A glutamate that accepts hydrogen bonds from two binder side chains at once marks this site, which otherwise mixes nonpolar patches, arginines and exposed loop backbone. The target is a GmrSD restriction endonucleases C-terminal domain-containing protein from Rhizoctonia solani, and its partner is a 63-residue minibinder.

Target sequence: MYLNYLFALATLAAASPLGLDSGVGRRALPSPVDTAVAKQYLAELVVAQPVLSPPYDRKKFPHWISTGGKCDTRELVLYRDGQNVTRDSECRAVAGTWFSEYDGKSWTNALDLDIDHVVPLKEGWVSGAWNWTTERRRMFANDLVRPQLIAVTDRVNQAKGDKDPATWMPPLISYHCTYIRAWIEVKHFYELAVHPAEKDALVNYLSKCESPAFASDELVMGPDM

Starting binder: MTELEKKLTEFGFKQFIKSQKKPPTEGIKAHTRNQIAELVKDLLEAPGFTEEKVKKILEFQFL

The predicted pose of the binder on its target:
Amino acid sequence: MYLNYLFALATLAAASPLGLDSGVGRRALPSPVDTAVAKQYLAELVVAQPVLSPPYDRKKFPHWISTGGKCDTRELVLYRDGQNVTRDSECRAVAGTWFSEYDGKSWTNALDLDIDHVVPLKEGWVSGAWNWTTERRRMFANDLVRPQLIAVTDRVNQAKGDKDPATWMPPLISYHCTYIRAWIEVKHFYELAVHPAEKDALVNYLSKCESPAFASDELVMGPDM
Amino acid sequence: MTELEKKLTEFGFKQFIKSQKKPPTEGIKAHTRNQIAELVKDLLEAPGFTEEKVKKILEFQFL
Repeated sequence: MYLNYLFALATLAAASPLGLDSGVGRRALPSPVDTAVAKQYLAELVVAQPVLSPPYDRKKFPHWISTGGKCDTRELVLYRDGQNVTRDSECRAVAGTWFSEYDGKSWTNALDLDIDHVVPLKEGWVSGAWNWTTERRRMFANDLVRPQLIAVTDRVNQAKGDKDPATWMPPLISYHCTYIRAWIEVKHFYELAVHPAEKDALVNYLSKCESPAFASDELVMGPDM
Repeated sequence: MTELEKKLTEFGFKQFIKSQKKPPTEGIKAHTRNQIAELVKDLLEAPGFTEEKVKKILEFQFL
């Protein structure tokens, strides 16, 4: 029985003998628009203050939803962002290596990763999503096409919270340009507003995309961000 | 790109175009098509994602 099982798997290739799935490669955050396009998008964003009423309610954003089986959005992102990922029959990532672009750390336990919304749900709410349908808020929370969802170190994501680039940036400076272009693309796609300090921060960080400082992979102990 | 990847990418791209209030620029079209193609590739590499399941995910992405 077991010998025949192993022989059959050798002839089928790619199949796990224990019913587990493993990924061979990794594709991180969907690539954001380039700097020139991001500058155009940033100029098109409406500047407005955050909306304080109605108050933000996380439950208005259905997320980590299943869209055709056992794999919810979290598990799909973990599979995309990991290297050599093995999944069990419940679509849970049980092995693999994840490199966190936010802090440059690597992890082998999926529980050390959070799936970050690059533009946080609360930021989406206060900048326009309060007035959306629930289906559009669900799209925003589960968007696999735009550069919105990324697996990153748990505690770094907790430190980010609901902050925007005026108050928080990823510790890894070399990721700043990608992070900023992603923020701008997501805001532009969903027609969300930016507040004045956020706009100023986006202009500043985007202007540095060609700077040698943005090419550094040194962990940031930079400006209080 | 396989024939199935091409088929599903075009399906997703049609959902994107349908969702737009006005025609996107050629640059936005090309960028979005590439993003859809990458998603299709990721989903098809995962076991248990049939063509039907991938179509449902793509429809969801462009409400």

All structures and outcomes here are predicted by a model, and none is measured in the laboratory.

The binder meets the target with helices 2 and 3 and the loop between them. Each candidate carries one mutation of the parent, the best design so far, and the mutation is kept only if it improves on that parent.

Is the F49M candidate predicted to bind the target better than, worse than, or the same as the starting binder?

Result: Better, and M49 is kept. In the binder's loop, F49 rests against target C71 and L76, whereas the methionine only grazes target T67. Elsewhere, binder E45 gains a hydrogen bond to target Y79. A flexible side chain may let the loop settle more comfortably, but its own contacts do not explain the gain.

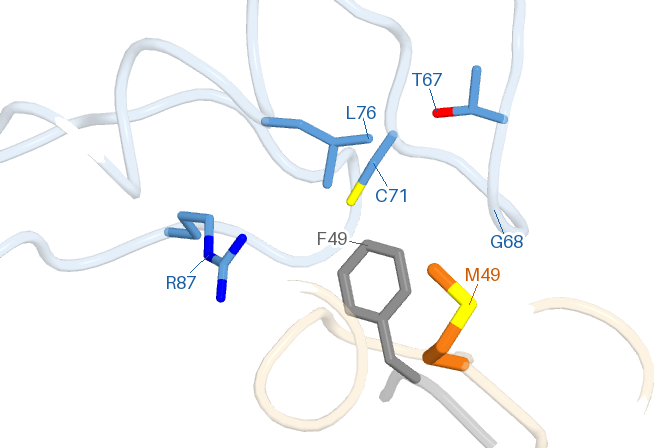
F49M, with the old side chain in gray, the new one in orange, and target T67, G68, C71, L76 and R87 in blue. Dashes in these pictures mark polar contacts in a single prediction; the text follows the consensus of the predictions, so the two can differ.

After A46V, is the binder expected to hold the target more or less avidly?

Result: Apparently neither; predicted binding looks unchanged. Alanine and valine at this loop position both just brush target C71, L76 and R87, so the extra methyl groups find nothing new. A46 stays.

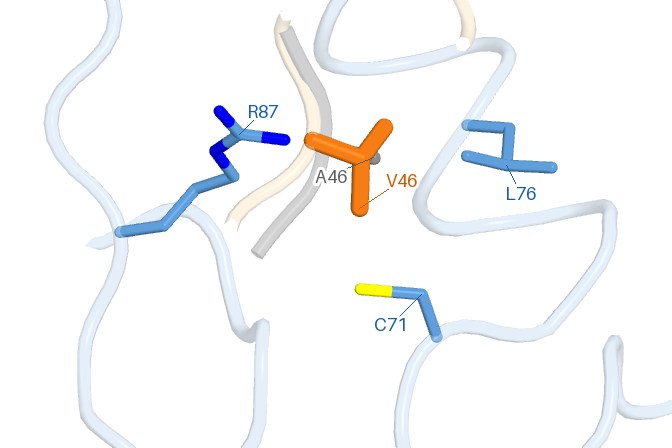
A46V beside target C71, L76 and R87.

How does G27K rate in the model: better binder, worse binder, or equivalent?

Result: A better predicted binder, and K27 joins M49 in the parent. The glycine in helix 2 has no lasting contact with the target. Lysine forms a salt bridge with target D34 and lies against target V37, which binder I28 now meets too. The charge pair and added packing probably help, and replacing glycine may also steady the helix.

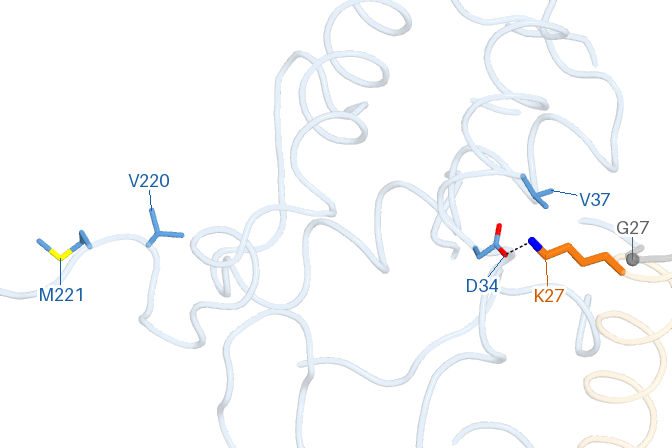
G27K with target D34, V37, V220 and M221.

Is predicted binding with K53D better than, worse than, or the same as the parent's?

Result: About the same, so K53 stays. This helix 3 lysine touches target G68 and hydrogen-bonds to its backbone. Aspartate still touches that glycine but bonds to the backbone of target G69 instead. Trading one backbone bond for another may be why the charge reversal is tolerated.

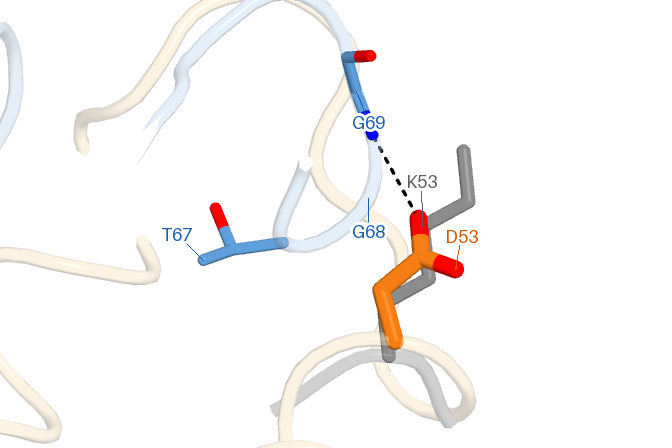
K53D next to target T67, G68 and G69.

Does H31Q make the modelled binding more or less avid?

Result: Neither, it seems. H31, in binder helix 2, sits against target P32 and V33 and hydrogen-bonds to target E185. Glutamine bonds instead to the backbone of target S31 and P32, while binder K27 and I28 lose touch with target V37. Gains and losses appear to balance, and H31 remains.

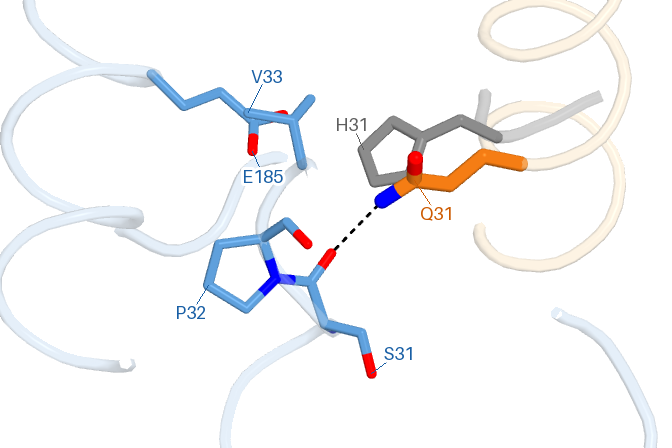
H31Q among target S31, P32, V33 and E185.

Is I57F computed to give a better, a worse or an equivalent binder?

Result: A better binder by prediction, and F57 is carried forward. In helix 3, isoleucine reaches only target T67. Phenylalanine keeps that contact and adds target I65, T73 and L144, so the larger ring probably fills a mostly nonpolar hollow between separate stretches of the target chain. Nearby contacts adjust as well: binder L43 moves from target L76 to T67, binder M49 settles against that same threonine, and binder P47 meets target K70.

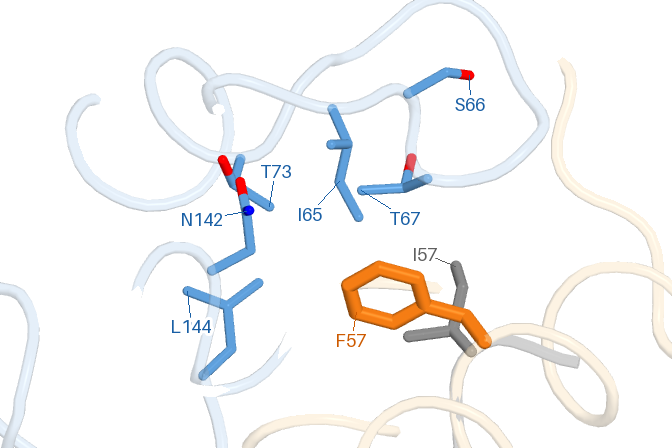
I57F with target I65, S66, T67, T73, N142 and L144.

Compared with the parent, is K53Q predicted to bind better, worse or the same?

Result: Much the same. Glutamine reproduces both the lysine's packing against target G68 and its hydrogen bond to that backbone. The contact does not appear to need a positive charge, and the parent is unchanged.

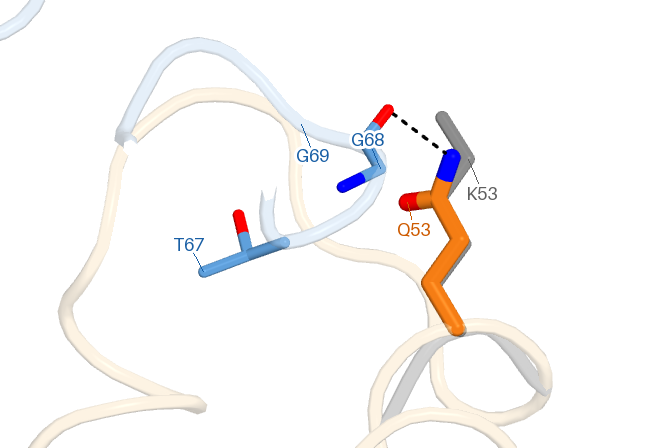
K53Q alongside target T67, G68 and G69.

With A37I, should we expect more or less avid binding?

Result: Apparently neither; modelled binding holds level. Neither side chain at this helix 2 position keeps up any contact with the target, so the added nonpolar bulk has no evident partner. A37 stays.

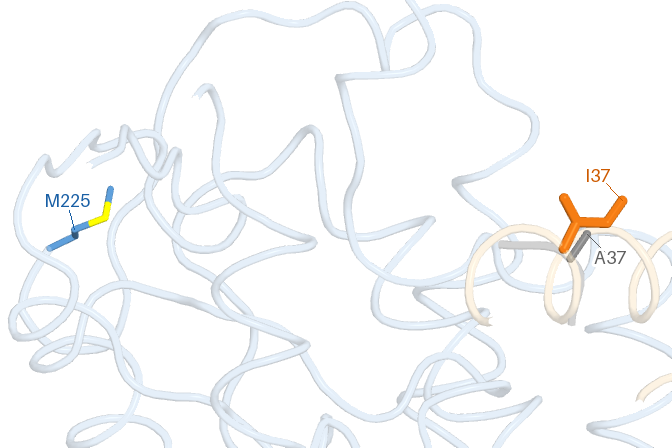
A37I shown with target M225.

What does the model make of F62E: better binder, worse binder, or equivalent?

Result: A far worse predicted binder, so F62 is retained. The helix 3 phenylalanine lies against target V145, while glutamate finds no stable partner. The binder also shifts on the target: its H31 and Q35 lose their hydrogen bonds to target E185, and its K27 leaves target V37. A likely reading is that the ring helps hold the whole binder in register, a job that a carboxylate cannot do against a valine.

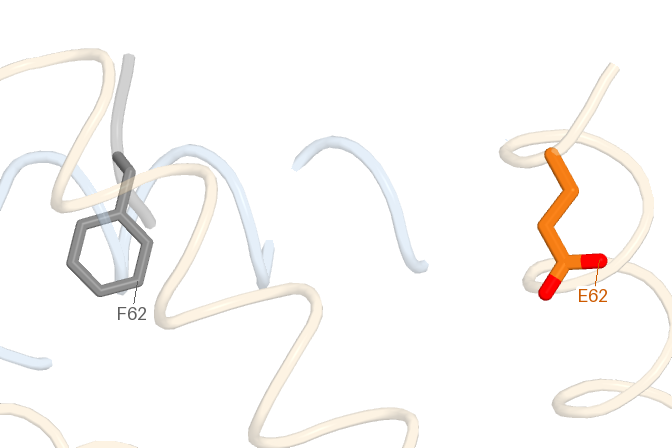
F62E, with the old binder laid onto the new pose.

Is the Q61M candidate better than, worse than, or the same as the parent in predicted binding?

Result: The same, or nearly. Q61, in binder helix 3, hydrogen-bonds to the backbone of target N142, L144 and V145. Methionine gives up those bonds, but it still touches target V145, adds target D143 and keeps the bond from its own backbone to target R146. Packing may make up for the lost polar contacts. Q61 stays.

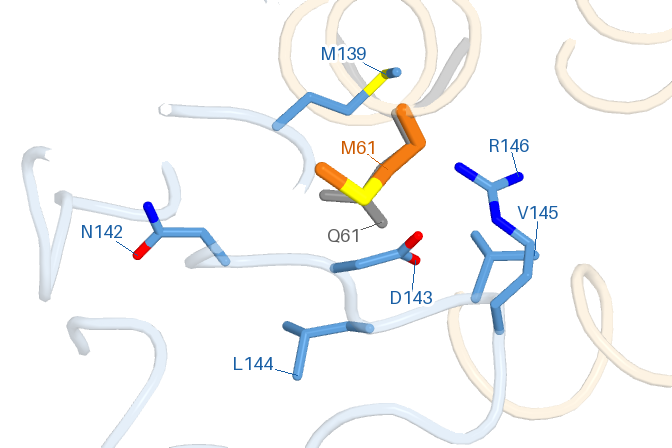
Q61M against target M139 and N142 through R146.

After D42E, is the target predicted to be held more or less avidly?

Result: Neither, as far as the model can tell. Aspartate in helix 2 forms a salt bridge with target R27. The longer glutamate lies against target L76 and R80 instead, and binder E45 loses its hydrogen bond to target Y79. The exchange seems even, and D42 remains.

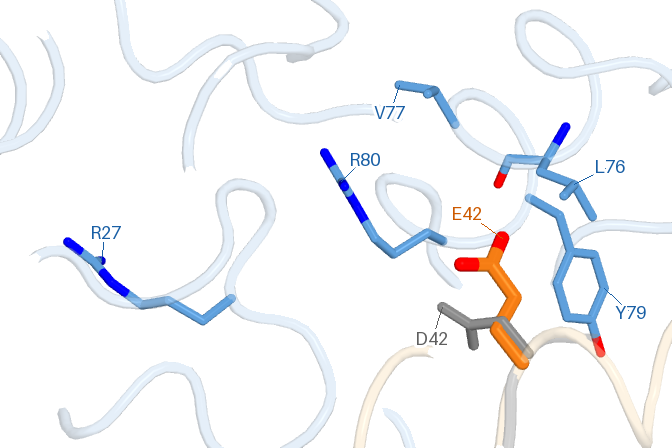
D42E with target R27, L76, V77, Y79 and R80.

Does K53H give a better, a worse or an equivalent binder in the model?

Result: Equivalent, and it is not kept. Like lysine and glutamine, histidine touches target G68 and hydrogen-bonds to its backbone. This glycine-rich loop of the target seems to accept polar partners of quite different shapes.

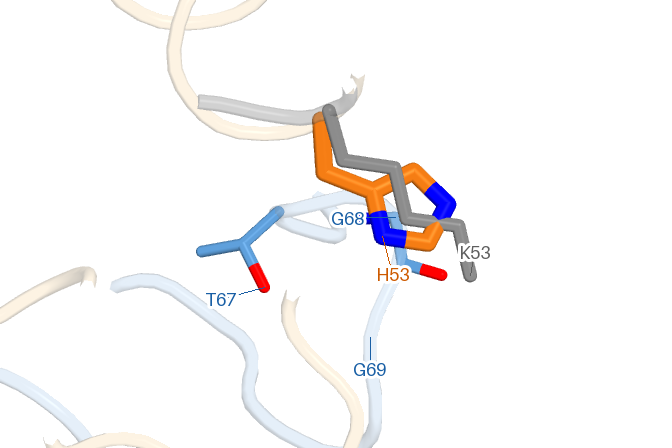
K53H near target T67, G68 and G69.

Is E38M expected to bind better than, worse than, or the same as the parent?

Result: About the same. Binder E38, in helix 2, pairs with target R27 in the starting design but has no persistent contact in the current parent. Methionine only skims target V24 and G25, probably too lightly to matter. E38 stays.

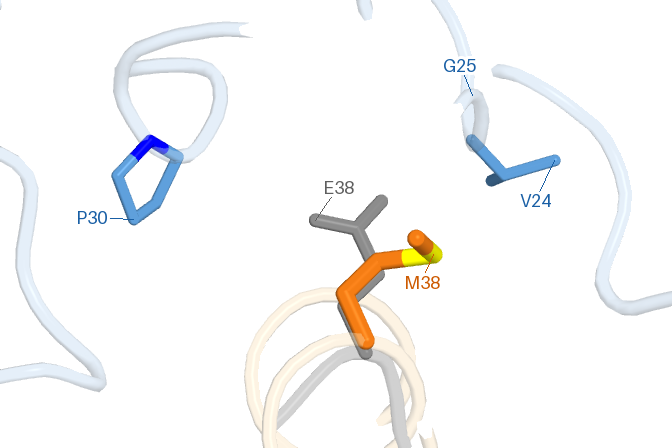
E38M beside target V24, G25 and P30.

Does K56E leave predicted binding more or less avid?

Result: Apparently neither. Although position 56 adjoins F57 in binder helix 3, neither lysine nor glutamate engages the target there, which may be why reversing the charge has so little effect. K56 remains.

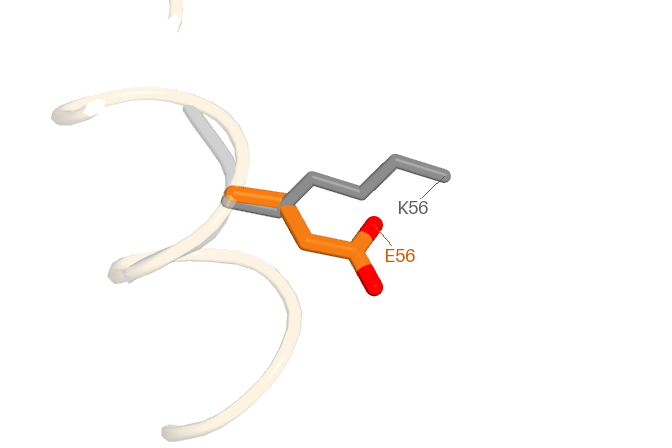
A close-up of K56E on the binder.

On the parent that now includes F57, is K53D a better, worse or equivalent predicted binder?

Result: Equivalent once more, and K53 stays. Aspartate keeps the packing against target G68, but this time nothing replaces the lysine's hydrogen bond to the backbone. That refines the earlier reading, since it suggests that a bond here is dispensable.

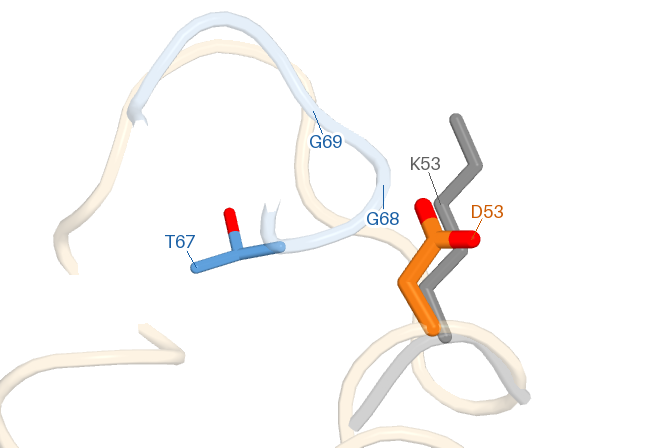
K53D with target T67, G68 and G69.

Is modelled binding with H31R better than, worse than, or the same as the parent's?

Result: Roughly the same. Arginine turns the histidine's hydrogen bond to target E185 into a salt bridge and bonds to the backbone of target S31, but gives up the packing against target P32 and V33. Binder Q35 also loses its own bond to E185. The new charge pair may simply displace contacts of similar worth, and H31 is retained.

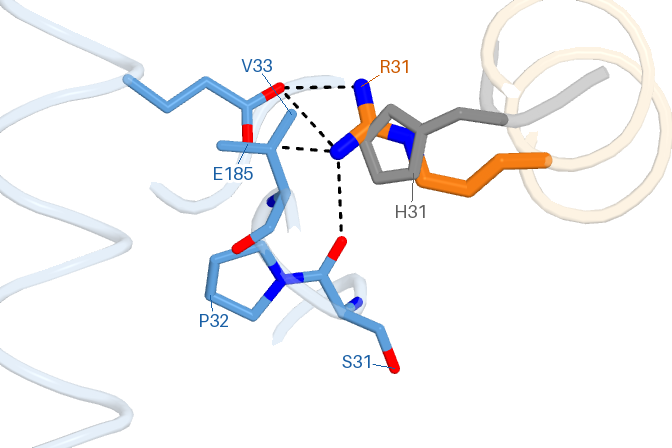
H31R among target S31, P32, V33 and E185.

After E45M, is the binder predicted to grip the target more or less avidly?

Result: Neither, it seems, and E45 stays. At the end of helix 2, glutamate hydrogen-bonds to target Y79, whereas methionine leans against it. Both keep a bond from their backbone to target R87. Tyrosine offers a hydroxyl and a ring, so it can plausibly suit either partner.

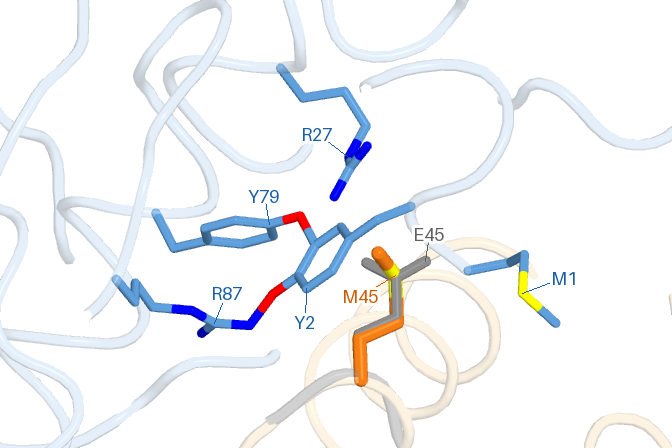
E45M with target M1, Y2, R27, Y79 and R87.

The best design overall is G27K/F49M/I57F, which is predicted to bind far better than the start, with a confidently modelled interface.

Its sequence: MTELEKKLTEFGFKQFIKSQKKPPTEKIKAHTRNQIAELVKDLLEAPGMTEEKVKKFLEFQFL

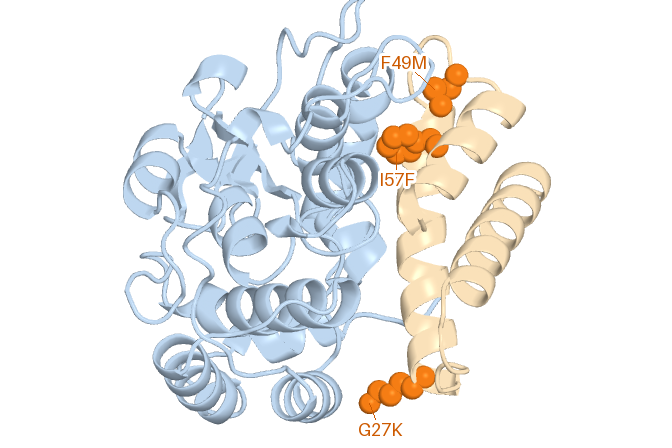
The whole final complex, with the target in pale blue, the binder in pale orange and the G27K/F49M/I57F side chains as orange spheres.

Against this target, the predictions favor aromatic side chains on binder helix 3: F57 spanning target I65, T67, T73 and L144, and F62 resting on target V145. Binder F60 also lies against target I65, R138, M139 and N142, though no candidate tests it. On helix 2, they favor lysine over glycine at position 27, within reach of target D34 and V37. Binder H31 and Q35 share target E185, and position 31 does about as well with glutamine or arginine, both also hydrogen-bond donors. In the binder's loop, methionine is preferred to phenylalanine at 49, for reasons the contacts leave unclear.

Binder positions 37, 38, 42, 45, 46, 53, 56 and 61 tolerate the mutations tried without gaining from them. What the predictions most clearly advise against is replacing the nonpolar ring at binder position 62 with an acidic side chain.